The target is a UspA domain-containing protein from Rhodobacterales: MFKHIMIPVDLRLPDPVPKALKLAIKFARTDGARLTLVNVYGEQASDAPGGKAAEEMVAVLAREIGAGLGNPVDGIAIYSVDIAAEVDSILAKTAEEIEADLVVVGSHAPRLLDYIFSSHGGYLVRHSKASVFVVR

The starting nanobody, numbered sequentially along its chain, is: QVQLQESGGGLVQPGGSLRLSCAASGTTSPPLVMGWYRQAPGKERELVASIVVFGITNYAESVEGRFTISRDNVKNTLYLQMNSLKPEDTAMYYCRDKLYDSWGQGTQVTVSS

All structures and binding changes here are computational predictions, not measurements.

## Variant 1: CDR1 positions 29 and 33

Ser29→Trp/Val33→Tyr makes a poorer predicted binder than the starting design, which remains the template. The nanobody's Ser29 hydrogen bonds to the backbone of target Leu13 and lies against Pro14 and Asp15, while its Val33 rests on target Glu64. With both replaced by large aromatics, no reliable binding pose emerges. Crowding is plausible, but either swap could be responsible.

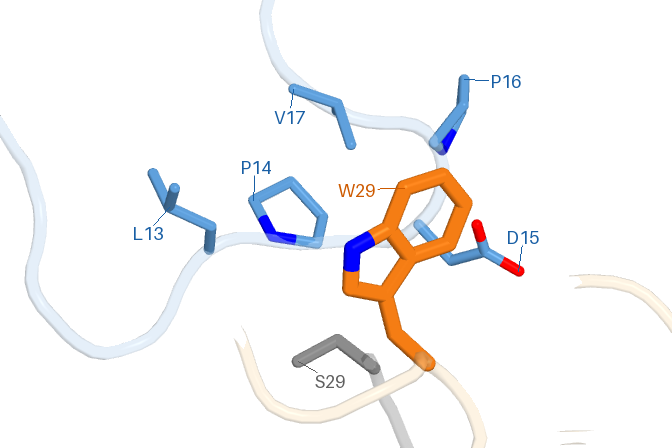
Ser29→Trp overlaid on the starting pose near target Leu13, Pro14 and Asp15, with the old side chain gray, the new one orange and target residues blue. In every panel, a dashed line is a polar contact in that particular model; some don't hold up in repeat predictions, and the text doesn't count them.

## Variant 2: positions 32 and 52

Leu32→Ala/Val52→Thr is predicted to bind far better and becomes the template. The pose shifts. Leu32 sat against target Leu11, whereas Ala32 meets Met57 and Leu61 on a target helix. In CDR2, Thr52 keeps valine's contact with target Glu64 and adds Leu61.

Other binder residues move too. Val33 gains target Val60, Phe54 trades Lys22 and Ile25 for Pro18 and Leu61, and Ser29 loses its backbone hydrogen bond. A smaller residue at 32 may let the loops settle onto the helix's hydrophobic face, although the two swaps share the credit.

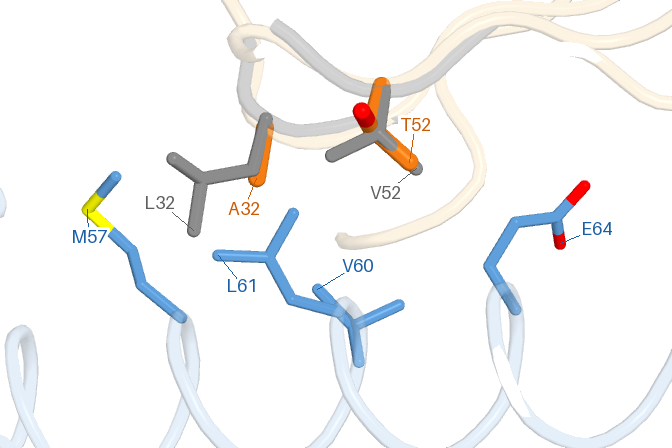
Leu32→Ala/Val52→Thr beside target Met57, Val60, Leu61 and Glu64, with the two binders overlaid.

## Variant 3: CDR2 positions 52 and 56

With Thr52→Leu/Ile56→Tyr, the nanobody is a much poorer predicted binder. In the template, Thr52 fits against target Leu61 and Glu64, and Ile56 leans on Ile25 in another helix. Both replacements are larger, and the complex no longer has a convincing pose, so at least one site may be short of room.

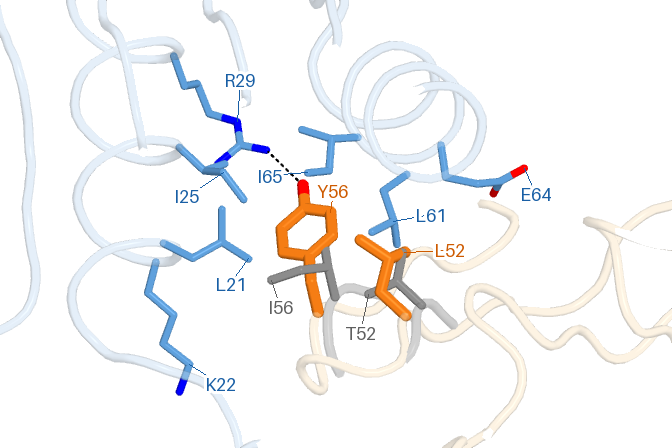
Thr52→Leu/Ile56→Tyr among target Leu21, Ile25, Leu61 and Glu64.

## Variant 4: CDR1 positions 29 and 32

Ser29→Tyr/Ala32→Ile is predicted to bind far worse, with no dependable pose. Ser29 has no stable target contact to lose in this template. Ala32, however, sits directly against target Met57 and Leu61, where a branched isoleucine could push the loop away. This pair alone cannot establish which swap matters.

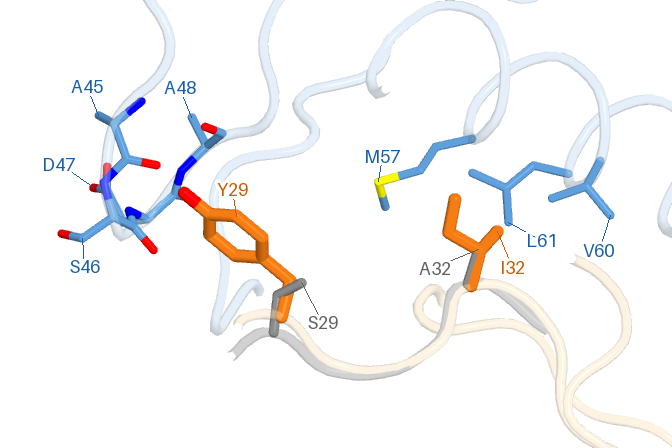
Ser29→Tyr/Ala32→Ile overlaid on the template pose, with target Ser46, Asp47, Ala48, Met57 and Leu61.

## Variant 5: positions 32 and 53

Ala32→Ile/Val53→Ile also gives a much poorer predicted binder. The binder's Val53 only grazes target Leu61, while Ala32 nestles against it and Met57. Again the pose is uncertain. Ile32 is common to this variant and the previous one, which makes it the leading suspect.

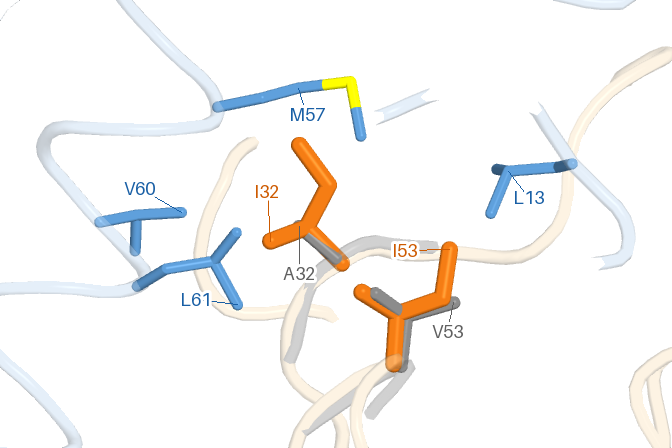
Ala32→Ile/Val53→Ile overlaid on the template pose near target Leu13, Met57 and Leu61.

## Variant 6: positions 56 and 99

The Ile56→Met/Leu99→Asp variant is predicted to bind much worse, and its placement on the target is unresolved. The template's Ile56 contacts target Ile25, and Leu99 in CDR3 covers Glu56 and Val60. Aspartate would put a negative charge beside that glutamate and remove a hydrophobic contact. That is a reasonable explanation, though the more flexible Met56 may contribute.

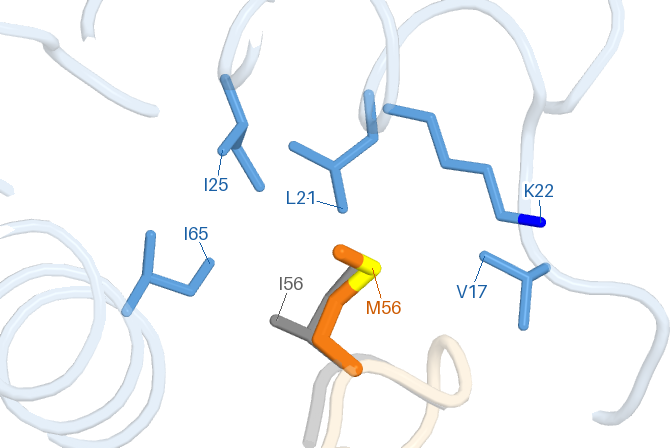
Ile56→Met near target Leu21, Lys22, Ile25 and Ile65.

## Variant 7: positions 32 and 99

Ala32→Pro/Leu99→Ser is predicted to bind about as well as the template, which is kept. Pro32 retains alanine's contacts with target Met57 and Leu61, suggesting that a compact ring fits here. Ser99 only brushes target Val60, where leucine covered both Val60 and Glu56, and the binder's Val33 loses Leu61. Leu99 therefore looks dispensable, unless proline is compensating for its loss.

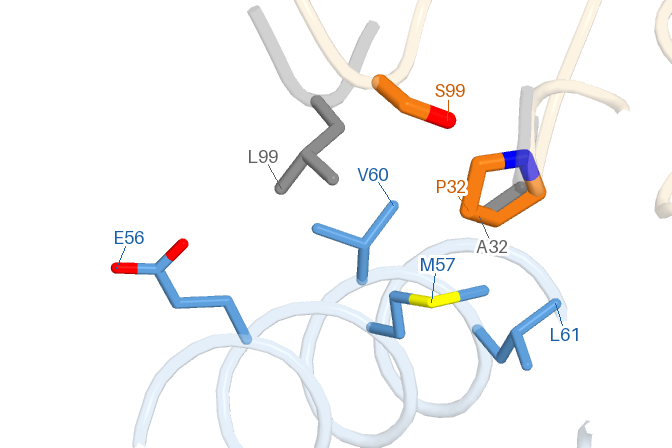
Ala32→Pro/Leu99→Ser beside target Glu56, Met57, Val60 and Leu61.

## Variant 8: positions 32 and 50

Ala32→Leu/Ser50→Lys yields a far poorer predicted binder without a well-defined pose. Leucine was accommodated at 32 in the starting pose, but may not fit alanine's place against target Met57 and Leu61. The other swap removes Ser50's hydrogen bond to target Glu64. Lysine could pair with a glutamate in principle, but it is probably too long for a spot that serine already reaches.

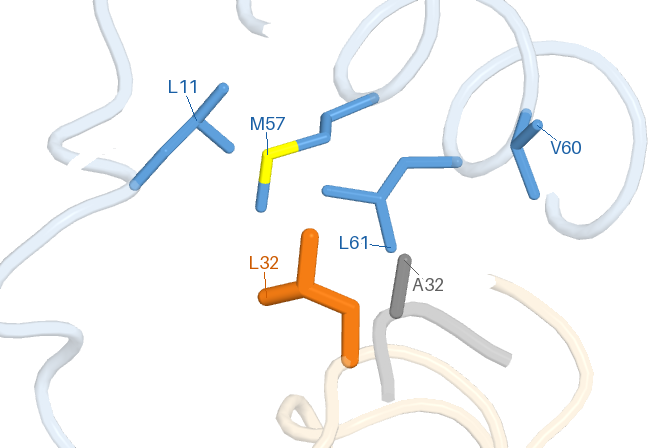
Ala32→Leu near target Leu11, Met57, Val60 and Leu61.

## Variant 9: positions 32 and 52

For Ala32→Met/Thr52→Asp, the prediction is much worse binding, and no credible pose is found. Methionine adds length where Ala32 meets target Met57 and Leu61. Aspartate puts a charge where Thr52 touches hydrophobic Leu61 and acidic Glu64. Crowding, charge repulsion or both could explain the result.

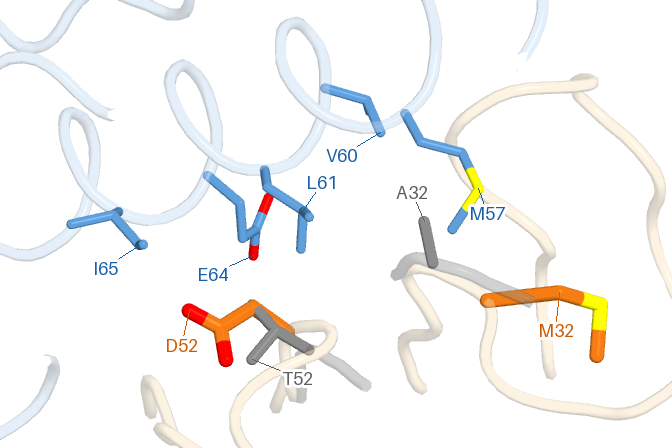
Ala32→Met/Thr52→Asp overlaid on the template pose, with target Met57, Leu61 and Glu64.

## Variant 10: positions 33 and 56

Val33→Phe/Ile56→Trp is a far poorer predicted binder. The template's Val33 lies against target Val60, Leu61 and Glu64, and its Ile56 against Ile25. The aromatic replacements leave no trustworthy pose. Helix surfaces already in close contact with aliphatic side chains may have little space for rings, although neither swap is tested alone.

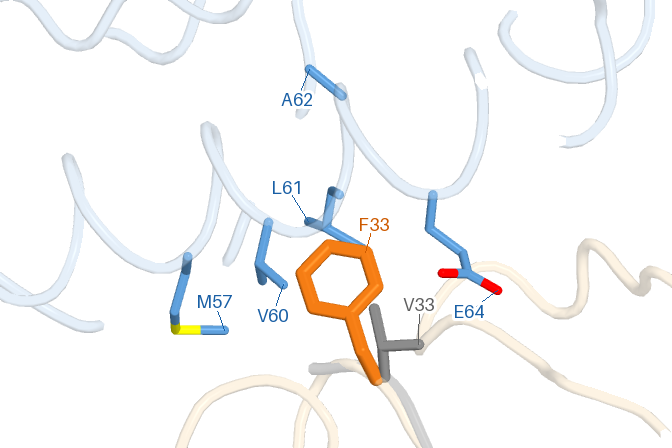
Val33→Phe overlaid on the template pose beside target Val60, Leu61 and Glu64.

## Variant 11: positions 29 and 53

Ser29→Tyr/Val53→Ile is predicted to bind better, and both swaps go into the template. Where serine had no lasting contact, Tyr29 lies along a target loop at Asp47, Ala48 and Pro49 and hydrogen bonds to the Ala48 backbone. Ile53 turns valine's glancing touch on target Leu61 into proper packing and also reaches Leu13. The binder's Lys98 stops packing against target Glu64 but keeps its salt bridge.

Both swaps appear to fill unused space, so neither gets sole credit. Each previously lost out when paired with Ile32, which strengthens the case against that isoleucine.

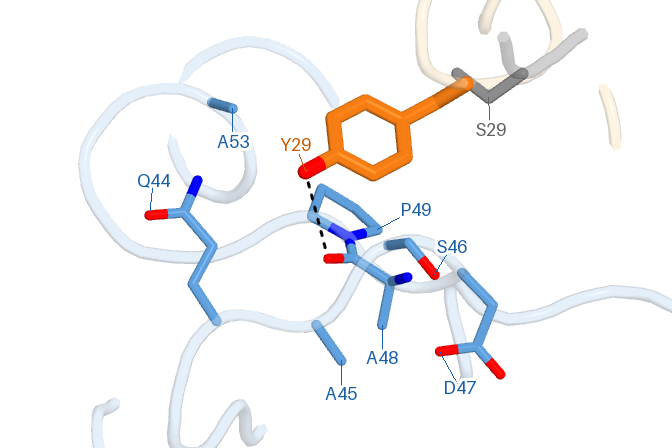
Ser29→Tyr beside the target loop containing Asp47, Ala48 and Pro49.

## Variant 12: positions 56 and 99

Ile56→Leu/Leu99→Arg is predicted to bind far worse than the new template. Leu56 keeps isoleucine's contacts with target Leu21 and Ile25 and adds Ile65. Arg99 forms a salt bridge with target Glu56 and still touches Val60, but gives up leucine's contact with Met57. Meanwhile, the binder's Asn58 loses its hydrogen bond to the target Glu64 backbone. An exposed salt bridge may be poor compensation for those losses, but the contacts do not fully explain so large a drop.

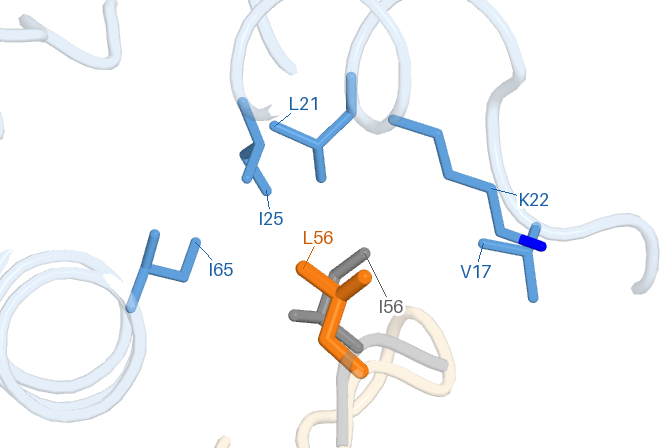
Ile56→Leu among target Leu21, Ile25 and Ile65.

## Variant 13: positions 29 and 99

Tyr29→Asp/Leu99→Ile makes a much poorer predicted binder, which docks in a different pose. Position 29 leaves the target's Asp47–Pro49 loop for Arg63 and Glu64, forming a salt bridge with Arg63. Position 99 moves from target Glu56, Met57 and Val60 to Val17. Replacing a ring with a negative charge near target Asp47 could disfavor the template's pose, though branching at 99 may also matter.

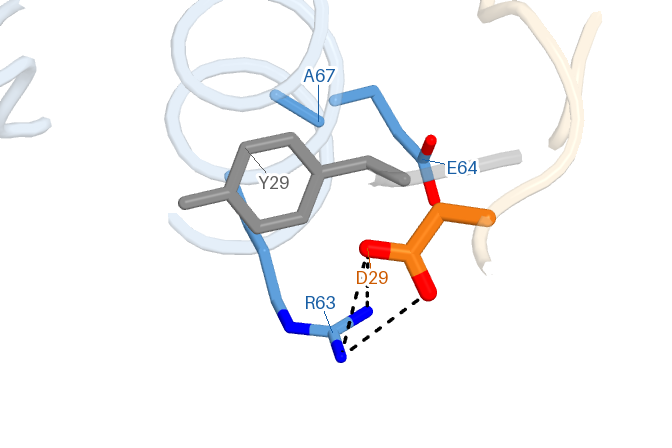
Tyr29→Asp near target Arg63, Glu64 and Ala67, with the two binders overlaid.

## Variant 14: CDR1 positions 28 and 29

Thr28→Pro/Tyr29→Phe leaves predicted binding essentially unchanged, so the template stays. Thr28 only skims target Ser46, and Pro28 has no consistent contact. Phe29 still lies on target Asp47, Ala48 and Pro49, but lacks tyrosine's hydrogen bond. This suggests that the ring matters more than the hydroxyl.

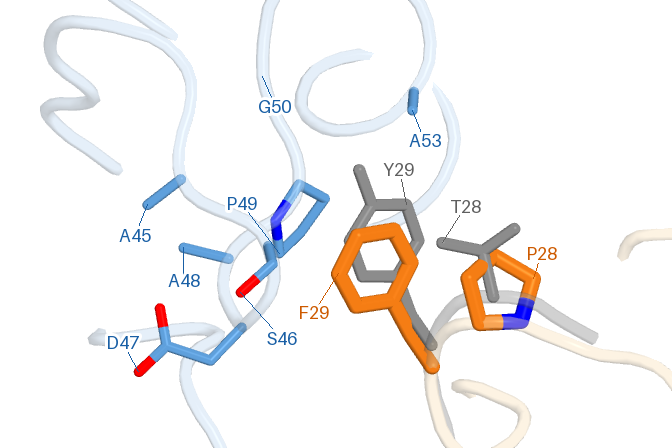
Thr28→Pro/Tyr29→Phe beside target Ser46, Asp47, Ala48 and Pro49.

## Variant 15: positions 29 and 53

Tyr29→Phe/Ile53→Arg is predicted to bind much worse. Phe29 keeps target Ala48 and Pro49 but loses Asp47 and the hydrogen bond. Arg53 abandons isoleucine's packing on target Leu13 and Leu61, instead touching Met57 and hydrogen bonding to the backbone of Leu11 and Arg12. The binder's Val33 also loses Leu61. Since Phe29 was tolerated in the previous variant, the likelier problem is a charged arginine in a hydrophobic site.

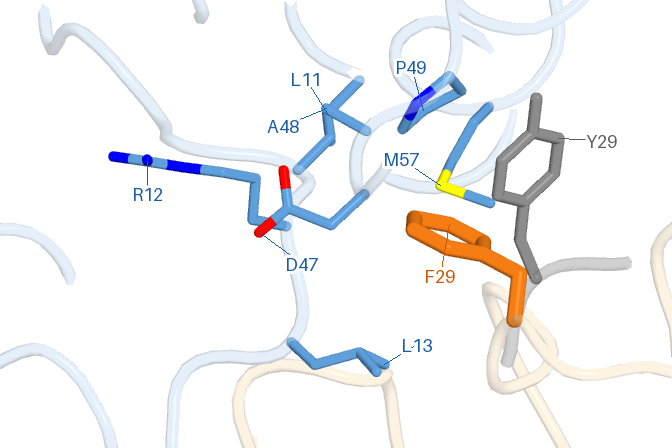
Tyr29→Phe near target Asp47, Ala48 and Pro49.

## What the target wants

The best design is variant 11, which carries Ser29→Tyr/Leu32→Ala/Val52→Thr/Val53→Ile. It has a confidently modelled interface and is predicted to bind far better than the starting nanobody.

Its sequence is: QVQLQESGGGLVQPGGSLRLSCAASGTTYPPAVMGWYRQAPGKERELVASITIFGITNYAESVEGRFTISRDNVKNTLYLQMNSLKPEDTAMYYCRDKLYDSWGQGTQVTVSS

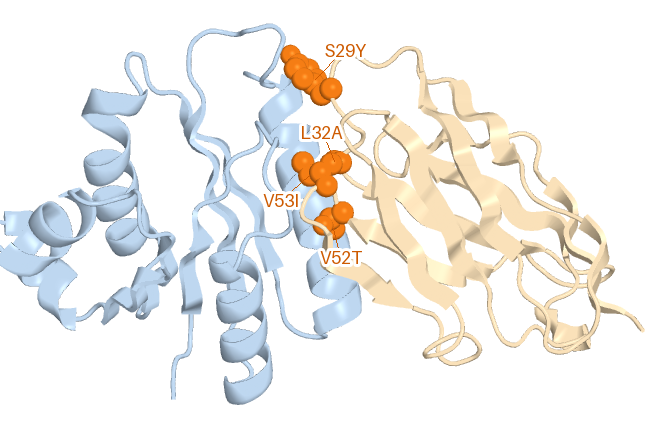
The whole final complex, with the target pale blue, the binder pale orange and side chains that differ from the start shown as orange spheres.

The predictions favor a close fit to the target helix bearing Met57, Val60, Leu61 and Glu64. On the binder, that means alanine or proline at 32 and modest side chains such as Val33 and Thr52. Ser50 and Asn58 hydrogen bond to target Glu64, and Lys98 forms a salt bridge with it.

Around this core, the favored side chains are mostly hydrophobic. Ile53 spans target Leu13 and Leu61, and Ile56 covers Leu21 and Ile25. Phe54, which was never swapped, contacts target Val9, Asp10, Pro18, Leu21 and Leu61. Tyrosine or phenylalanine at 29 reaches the target's Asp47–Pro49 loop. Leu99 covers target Glu56, Met57 and Val60, though serine is tolerated there alongside Pro32.

The predictions argue against extra bulk at binder positions 32, 33, 52 and 56, and against introducing charges at 29, 50, 52, 53 or 99, even where a new salt bridge forms. Because every variant pairs two swaps, these are inferences, best supported for isoleucine at 32 and arginine at 53.